# Nanobody variants against Galdieria sulphuraria ribosomal protein uS2c

The surface covered by the binder lay across several helices of the small ribosomal subunit protein uS2c from Galdieria sulphuraria, together with neighbouring loops and a short stretch of strand. It mixed aromatic and aliphatic side chains with polar and charged ones.

Target sequence: MTTSVVTLSELLAARVHLGHRFNKWNPKMVSFIYAERNKVHIIDLVQTAFLLGEACDYVKLLAKKGKKFLFVGTRQELNTILAEEAERCNSFYINQRWLGGLLTNWVTIKSRVQALEKKESEGFFNSLPKKESARLKKELDKLRRYFNGIRKMNTLPDVVIIIDQRKDLTAVQECNKLNIPTICIVDTNCNPDIVDLPIPANDDAICSVKLILGKLVDFIKEGQIERELSKTS

Starting nanobody (VHH): QVQLQESGGGLVQPGGSLRLSCAASGFTSDRFPMYWVRQAPEKGLEWVSTIWLPDDLTYYKDSVKGRFTVSRDNAKNTLYLQMNSLKPEDAAQYYCATRGRYGGYFAYRGQGTQVTVSS

Predicted structure:
Amino acid sequence: MTTSVVTLSELLAARVHLGHRFNKWNPKMVSFIYAERNKVHIIDLVQTAFLLGEACDYVKLLAKKGKKFLFVGTRQELNTILAEEAERCNSFYINQRWLGGLLTNWVTIKSRVQALEKKESEGFFNSLPKKESARLKKELDKLRRYFNGIRKMNTLPDVVIIIDQRKDLTAVQECNKLNIPTICIVDTNCNPDIVDLPIPANDDAICSVKLILGKLVDFIKEGQIERELSKTS
Amino acid sequence: QVQLQESGGGLVQPGGSLRLSCAASGFTSDRFPMYWVRQAPEKGLEWVSTIWLPDDLTYYKDSVKGRFTVSRDNAKNTLYLQMNSLKPEDAAQYYCATRGRYGGYFAYRGQGTQVTVSS
């Protein structure tokens, strides 16, 4: 299998196998569960290794074709890791809050941000009453924080990588509506059927998420490098 | 329910070619991966190639890249594996497979078809 991107020892050390308590599980995850231990479901790491490897091969191929990636993970403890990994492969990210309609109403949302930034650059806020100026600056600051990872995204992404399905379910739903492929970490309480490429893994442990993201990004970078070399040969 | 049936195996000389077929039915989704996998005696299942439907994005194990090509015929729901420049190391029972919707990679596969490469 070409999926030897990680060892089982690496996955164990990162606590990838530790799911949620048995009573919190989604029955659709049954095939991904190896065992129950100490009232917690243990994820089948053989399947994790294969599916992570498949995801890695998939993203490398897309990167060779010049496709655009969007990383989504809005849990606060993951904000920095998500941004760093996405930036490592020159990709886009949402790590603060997923605004409903971000993808499905992309044109309108992008236009709102651009309009506020234009008004700021023209000094328009200084011409308003103090209360109204403060409100608009607060809105712009919020949008800048939310949109920092997608400022240069001029068209919809070609594939979306989602860290926490339950926290960012709206992102999953928007991708499905737009027929945009999804790669998603699915813990024992997730629904693997609503994403295209589920990676069964512990989505709570930072070390688990970091290992998985790091491998995905490594392969995206490999594909990007291969694409650039093909242009200059 | 997914149903898969492989055919097209046989005996071939080194350097020869074979074309395997996989009749597939029962899928509940339009976007899913299909695999070719193989198993040689005393070895586990080995991944050979993937095709993502409906976009036909393909990728291959390094040792077969350039020699094997996966394709499909949408009208017949048939997946093909064209194997060129066959080597003795390619001899195996070949299966087409798909990932189960509820987990388990290669959860659905057929009975397989035998490929033998000899002198």

None of these binders was made or assayed, and all structures and outcomes were computed. Each variant was built on the template, the best design up to that point, and compared with it. Numbering runs sequentially along each chain rather than by an antibody scheme.

## 1. W52M/Y102Q

Binder Trp52 in CDR2 became methionine and Tyr102 in CDR3 became glutamine. Neither had assignable contacts, because the starting design could not be placed reliably on the target. The variant was expected to be an equally poor binder. It also lacked a dependable placement, and the starting design remained the template.

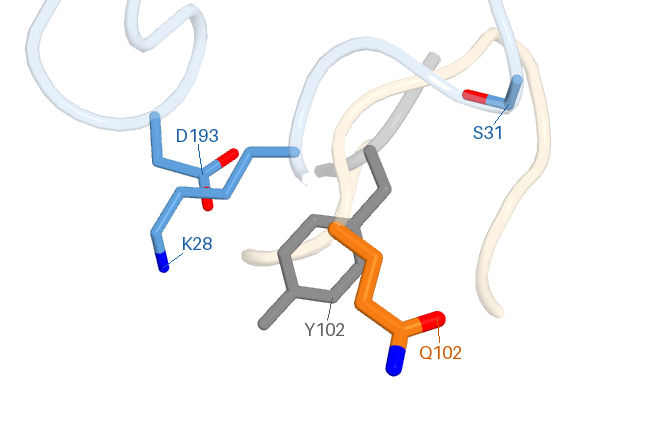
Y102Q with target Lys28, Ser31 and Asp193, showing the old side chain in gray, the new one in orange and target residues in blue. In every panel, a dashed line is a polar contact in that particular model; only those that persist from model to model count as bonds in the text.

## 2. Y102S/G104P

In the still unplaced CDR3, Tyr102 became serine and Gly104 became proline. This pair was expected to give a stronger binder and was carried forward. Ser102 made a backbone hydrogen bond with target Ser31, while Pro104 grazed target Ser31 and Gln47. Less bulk and a stiffer loop may have helped CDR3 settle, though the two effects were not separated.

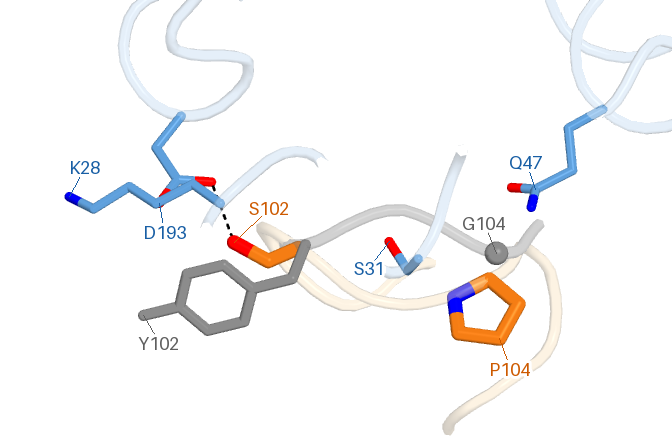
Y102S/G104P with target Lys28, Ser31, Gln47 and Asp193.

## 3. P33T

Threonine replaced CDR1 Pro33, which only brushed target Glu54. The variant was expected to be a much stronger binder and became the template. Thr33 rested against Glu54 and hydrogen-bonded to it, probably helping because threonine can donate to a carboxylate and proline cannot. Binder Phe32 also settled against target Tyr58, Pro181 and Asp196, while binder Arg31 let go of target Asn179 and Pro181.

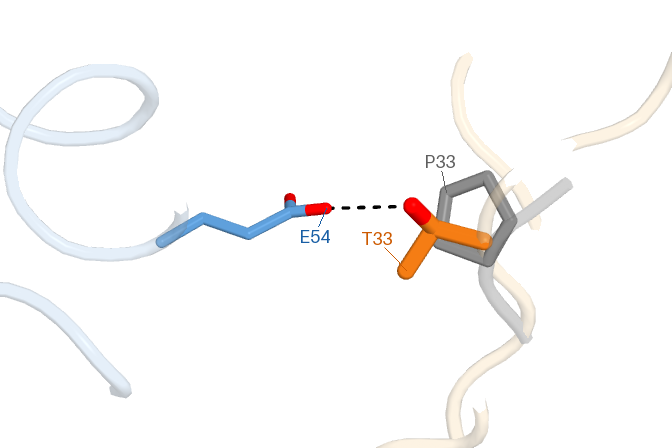
P33T with target Glu54.

## 4. F32N

Binder Phe32, lying against target Tyr58, Pro181, Asp196 and Leu197, became asparagine. The result was expected to be a weaker binder and was dropped. Asn32 found no lasting partner, and binder Thr33 lost target Glu54. New polar contacts from binder Arg31 apparently could not make up for removing a ring from this largely hydrophobic patch.

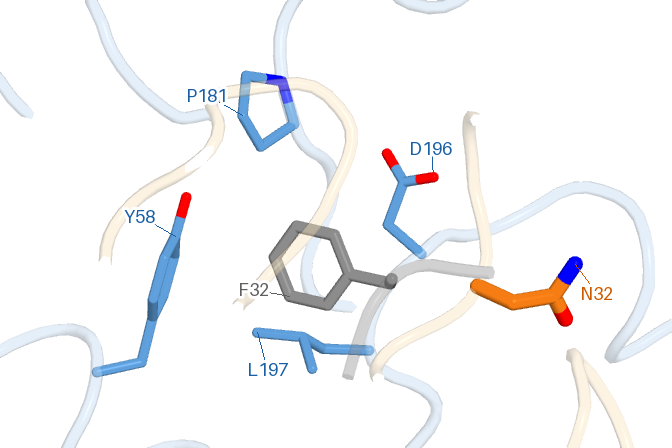
F32N with target Tyr58, Pro181, Asp196 and Leu197.

## 5. T33Y/S102T/G103L

In the template, Thr33 hydrogen-bonded to target Glu54, Ser102 bonded to target Ser31 and Asp193, and Gly103 skimmed target Ser31, Phe32 and Gln47. With all three enlarged, the variant was expected to be a much weaker binder and was discarded. It no longer had a reliable placement. Crowding was plausible, but no single mutation could be blamed.

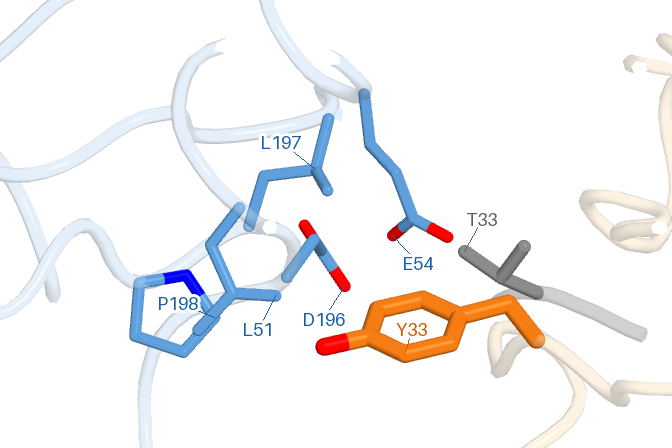
T33Y with target Leu51, Glu54, Asp196, Leu197 and Pro198.

## 6. W52V/Y59H

Binder Trp52 hydrogen-bonded to target Glu54 and lay along Glu54, Asp57, Tyr58 and Leu61; binder Tyr59 leaned on target Asp57. Changing them to valine and histidine was expected to make a far weaker binder, so the template stood. No trustworthy binding geometry remained. Loss of the broad indole was a likely cause, although Y59H may have contributed.

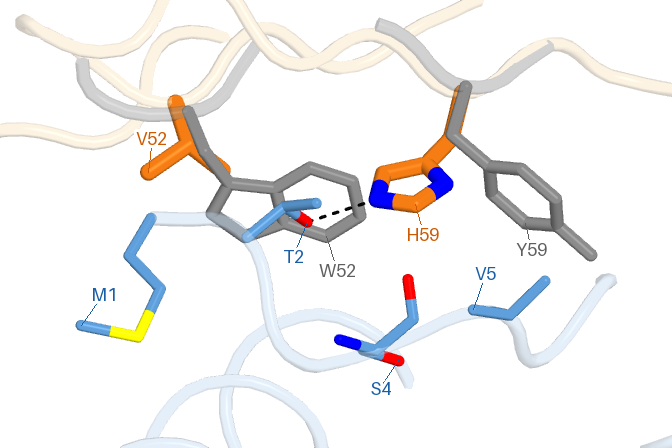
W52V/Y59H with target Met1, Thr2, Ser4 and Val5, the old binder overlaid on the new pose.

## 7. F32N/Y105P

Asparagine again replaced binder Phe32 on the patch around target Tyr58, and proline replaced CDR3 Tyr105, which rested on target Phe50. The combination was expected to be a weaker binder and was not kept. Pro105 contacted target Gln47 and Phe50, but Asn32 was disengaged, and binder Thr33 and Arg99 lost their bonds to target Glu54. Variant 4 suggested that F32N could account for the decline.

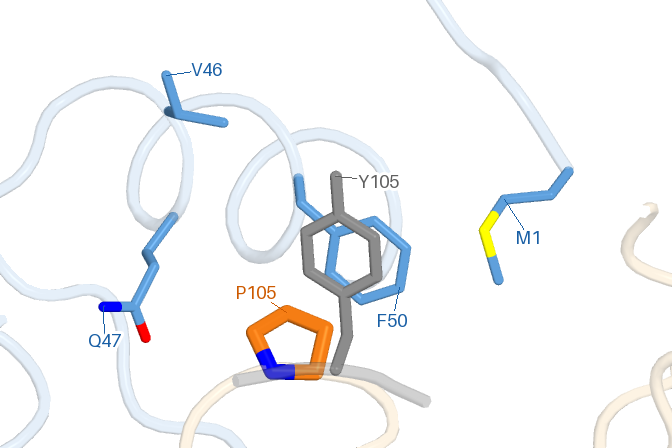
Y105P with target Met1, Val46, Gln47 and Phe50.

## 8. T58I/Y59L/R101K

Before mutation, binder Thr58 grazed target Leu61, binder Tyr59 lay on target Asp57, and binder Arg101 formed a salt bridge with target Asp193. The variant was expected to be a stronger binder, and all three mutations were carried forward. Ile58 stayed marginal, Leu59 contacted both Asp57 and Leu61, and Lys101 lost the salt bridge, only brushing target Pro192, Asp193 and Pro198. The added leucine-to-leucine contact may explain the gain, but it was not isolated.

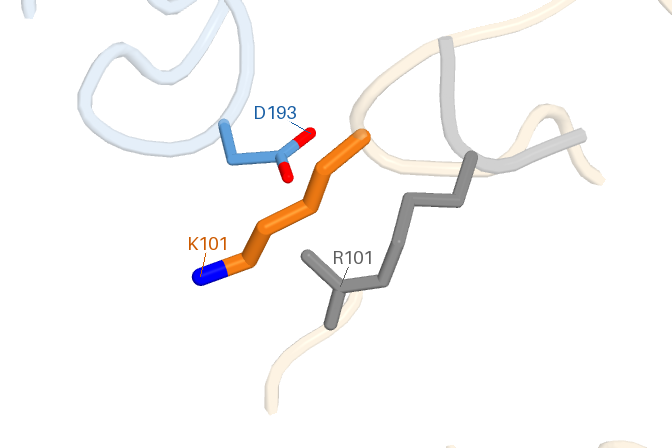
R101K with target Asp193.

## 9. K101R/Y105P

Binder Lys101, loosely held near target Asp193, reverted to arginine, and Tyr105, on target Phe50, became proline. Expected to be a stronger binder, this variant became the template. Arg101 now formed a salt bridge with target Asp196 and hydrogen-bonded to target Asn176 and the backbone of Asp193, Ile194 and Val195. Pro105 nestled against target Gln47, Phe50 and Leu51. Both the polar network and the wider packing could have helped.

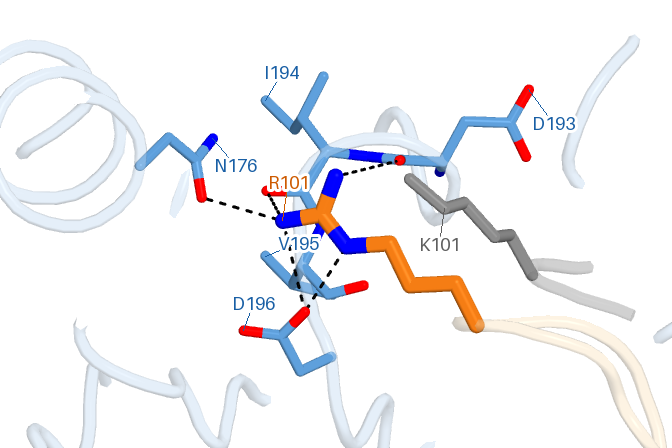
K101R with target Asn176, Asp193, Ile194, Val195 and Asp196.

## 10. L57W/R99Y/R101K

Binder Leu57 lay against target Tyr58, Leu62 and Lys65, binder Arg99 linked target Glu54 to the Asp196 backbone, and binder Arg101 held the target's Asp193–Asp196 loop. The triple mutant was expected to be a much weaker binder and was set aside. The nanobody shifted, bringing Trp57 to target Leu61, Leu62, Lys65 and Lys67, Tyr99 to target Gln47, Phe50 and Leu51, and Lys101 to target Ser31, Gln47 and Asp193. Binder Trp52 lost target Glu54. Removing both arginines probably loosened the original orientation, though added bulk at 57 may also have mattered.

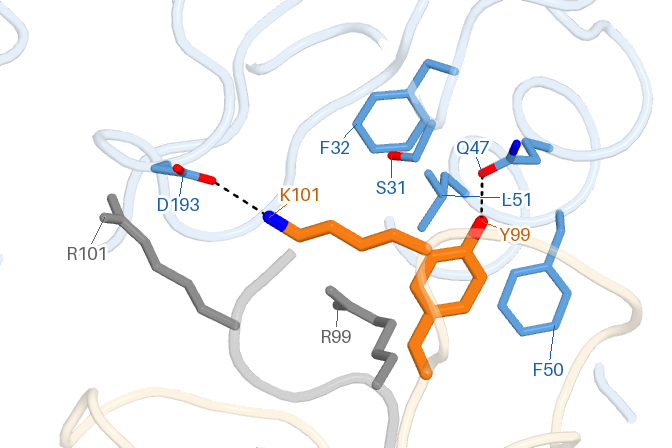
R99Y/R101K with target Ser31, Phe32, Gln47, Phe50, Leu51 and Asp193, the old binder overlaid on the new pose.

## 11. R101K

Binder Arg101, bonded to target Asn176 and the Asp193–Asp196 loop, was changed alone. The lysine variant was expected to be a weaker binder, so arginine stayed. Lys101 reached only Asp193, and binder Trp52 and Arg99 lost bonds to target Glu54. Charge alone seemed insufficient: arginine's flat guanidinium can span more acceptors than lysine's amine.

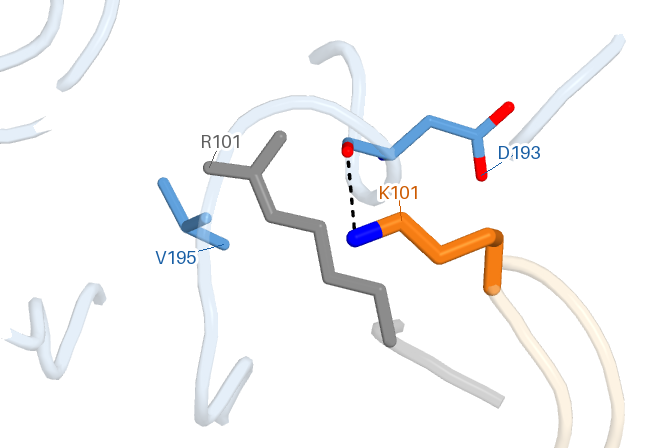
R101K with target Asp193 and Val195, the old binder overlaid on the new pose.

## 12. W52Y

Tyrosine replaced binder Trp52, which covered target Glu54, Asp57, Tyr58 and Leu61. A much weaker binder was expected, and tryptophan was retained. Tyr52 kept the Glu54 hydrogen bond and the Tyr58 contact but missed Asp57 and Leu61, while binder Leu57 lost target Leu62. The indole's breadth therefore appeared to matter beyond its hydrogen bond.

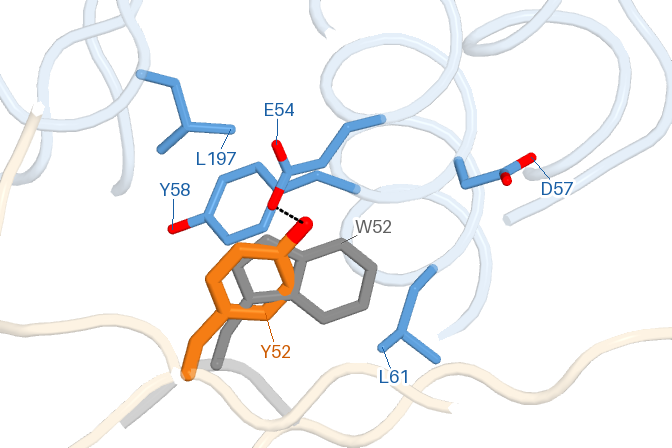
W52Y with target Glu54, Asp57, Tyr58, Leu61 and Leu197.

## 13. G103Q

Binder Gly103, in faint contact with target Phe32, became glutamine. This variant was expected to be a weaker binder and was dropped. Gln103 merely skimmed target Ser31 and Phe32, while binder Trp52 and Arg99 lost hydrogen bonds to target Glu54 and Asp196, respectively. Local contacts did not explain the decline; glycine may permit a loop shape that glutamine disfavors.

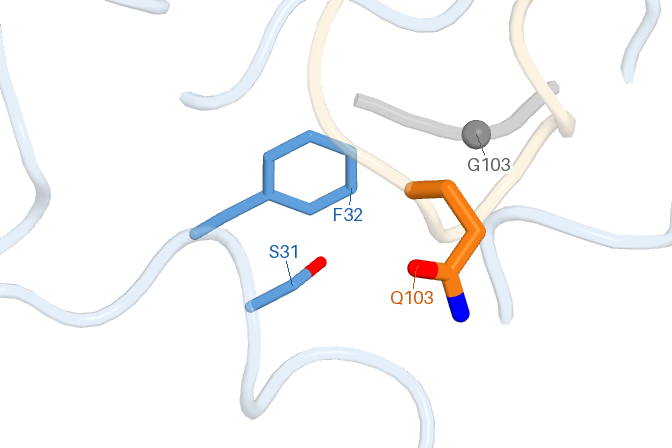
G103Q with target Ser31 and Phe32.

## 14. R101W/P104Y

Binder Arg101, on the target's Asp193–Asp196 loop, became tryptophan, and Pro104, on target Ser31 and Phe32, became tyrosine. The variant was expected to be a comparable binder, leaving the template unchanged. In a shifted pose, Trp101 made a backbone hydrogen bond with target Ser31, and Tyr104 bonded to target Asp44 and lay against Val46, Gln47 and Phe50. Binder Phe32 regained the patch around target Tyr58. These contacts may have offset the lost arginine network.

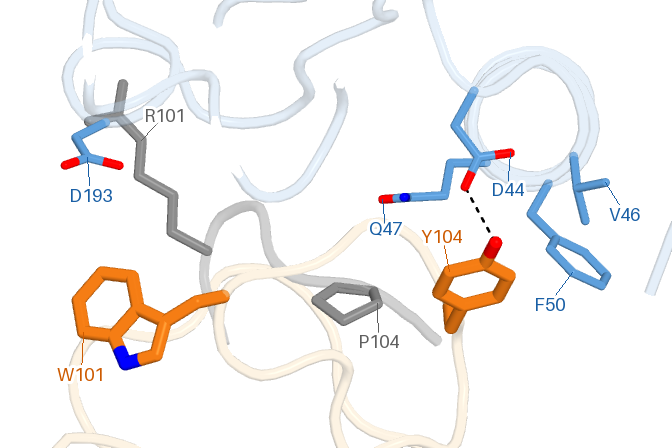
R101W/P104Y with target Asp44, Val46, Gln47, Phe50 and Asp193.

## The resulting design

Variant 9 was the best overall, carrying P33T/T58I/Y59L/Y102S/G104P/Y105P. It was expected to be a much stronger binder than the starting design, and its interface was modelled with confidence.

Final sequence: QVQLQESGGGLVQPGGSLRLSCAASGFTSDRFTMYWVRQAPEKGLEWVSTIWLPDDLILYKDSVKGRFTVSRDNAKNTLYLQMNSLKPEDAAQYYCATRGRSGPPFAYRGQGTQVTVSS

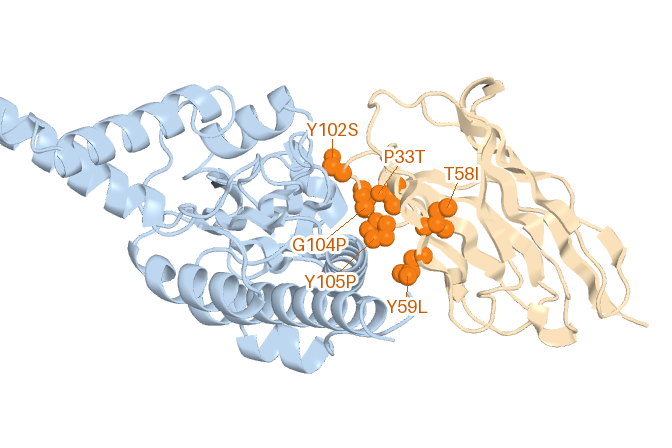
The final complex, with the target in pale blue, the binder in pale orange and side chains that differ from the start as orange spheres.

## What this target wants from a binder

Along the target helix from Phe50 to Lys65, the predictions favored broad hydrophobic cover from binder Trp52, Leu57 and Leu59, with binder Pro105 and Phe106 over target Phe50. Target Glu54 was served by hydrogen bonds from binder Tyr35 and Trp52 and a salt bridge from Arg99. The target's acidic Asp193–Asp196 loop favored arginine over lysine at binder position 101 in the final setting.

The predictions also favored a compact Ser102–Gly103–Pro104 stretch in CDR3, and phenylalanine at 32 and threonine at 33 in CDR1, although those two were not among the final design's main contacts. They disfavored shrinking Trp52, placing asparagine at 32, enlarging Gly103 or making the combined change that removed both CDR3 arginines. Even substitutions that kept charge or aromaticity lowered predicted binding when the new side chain reached fewer partners.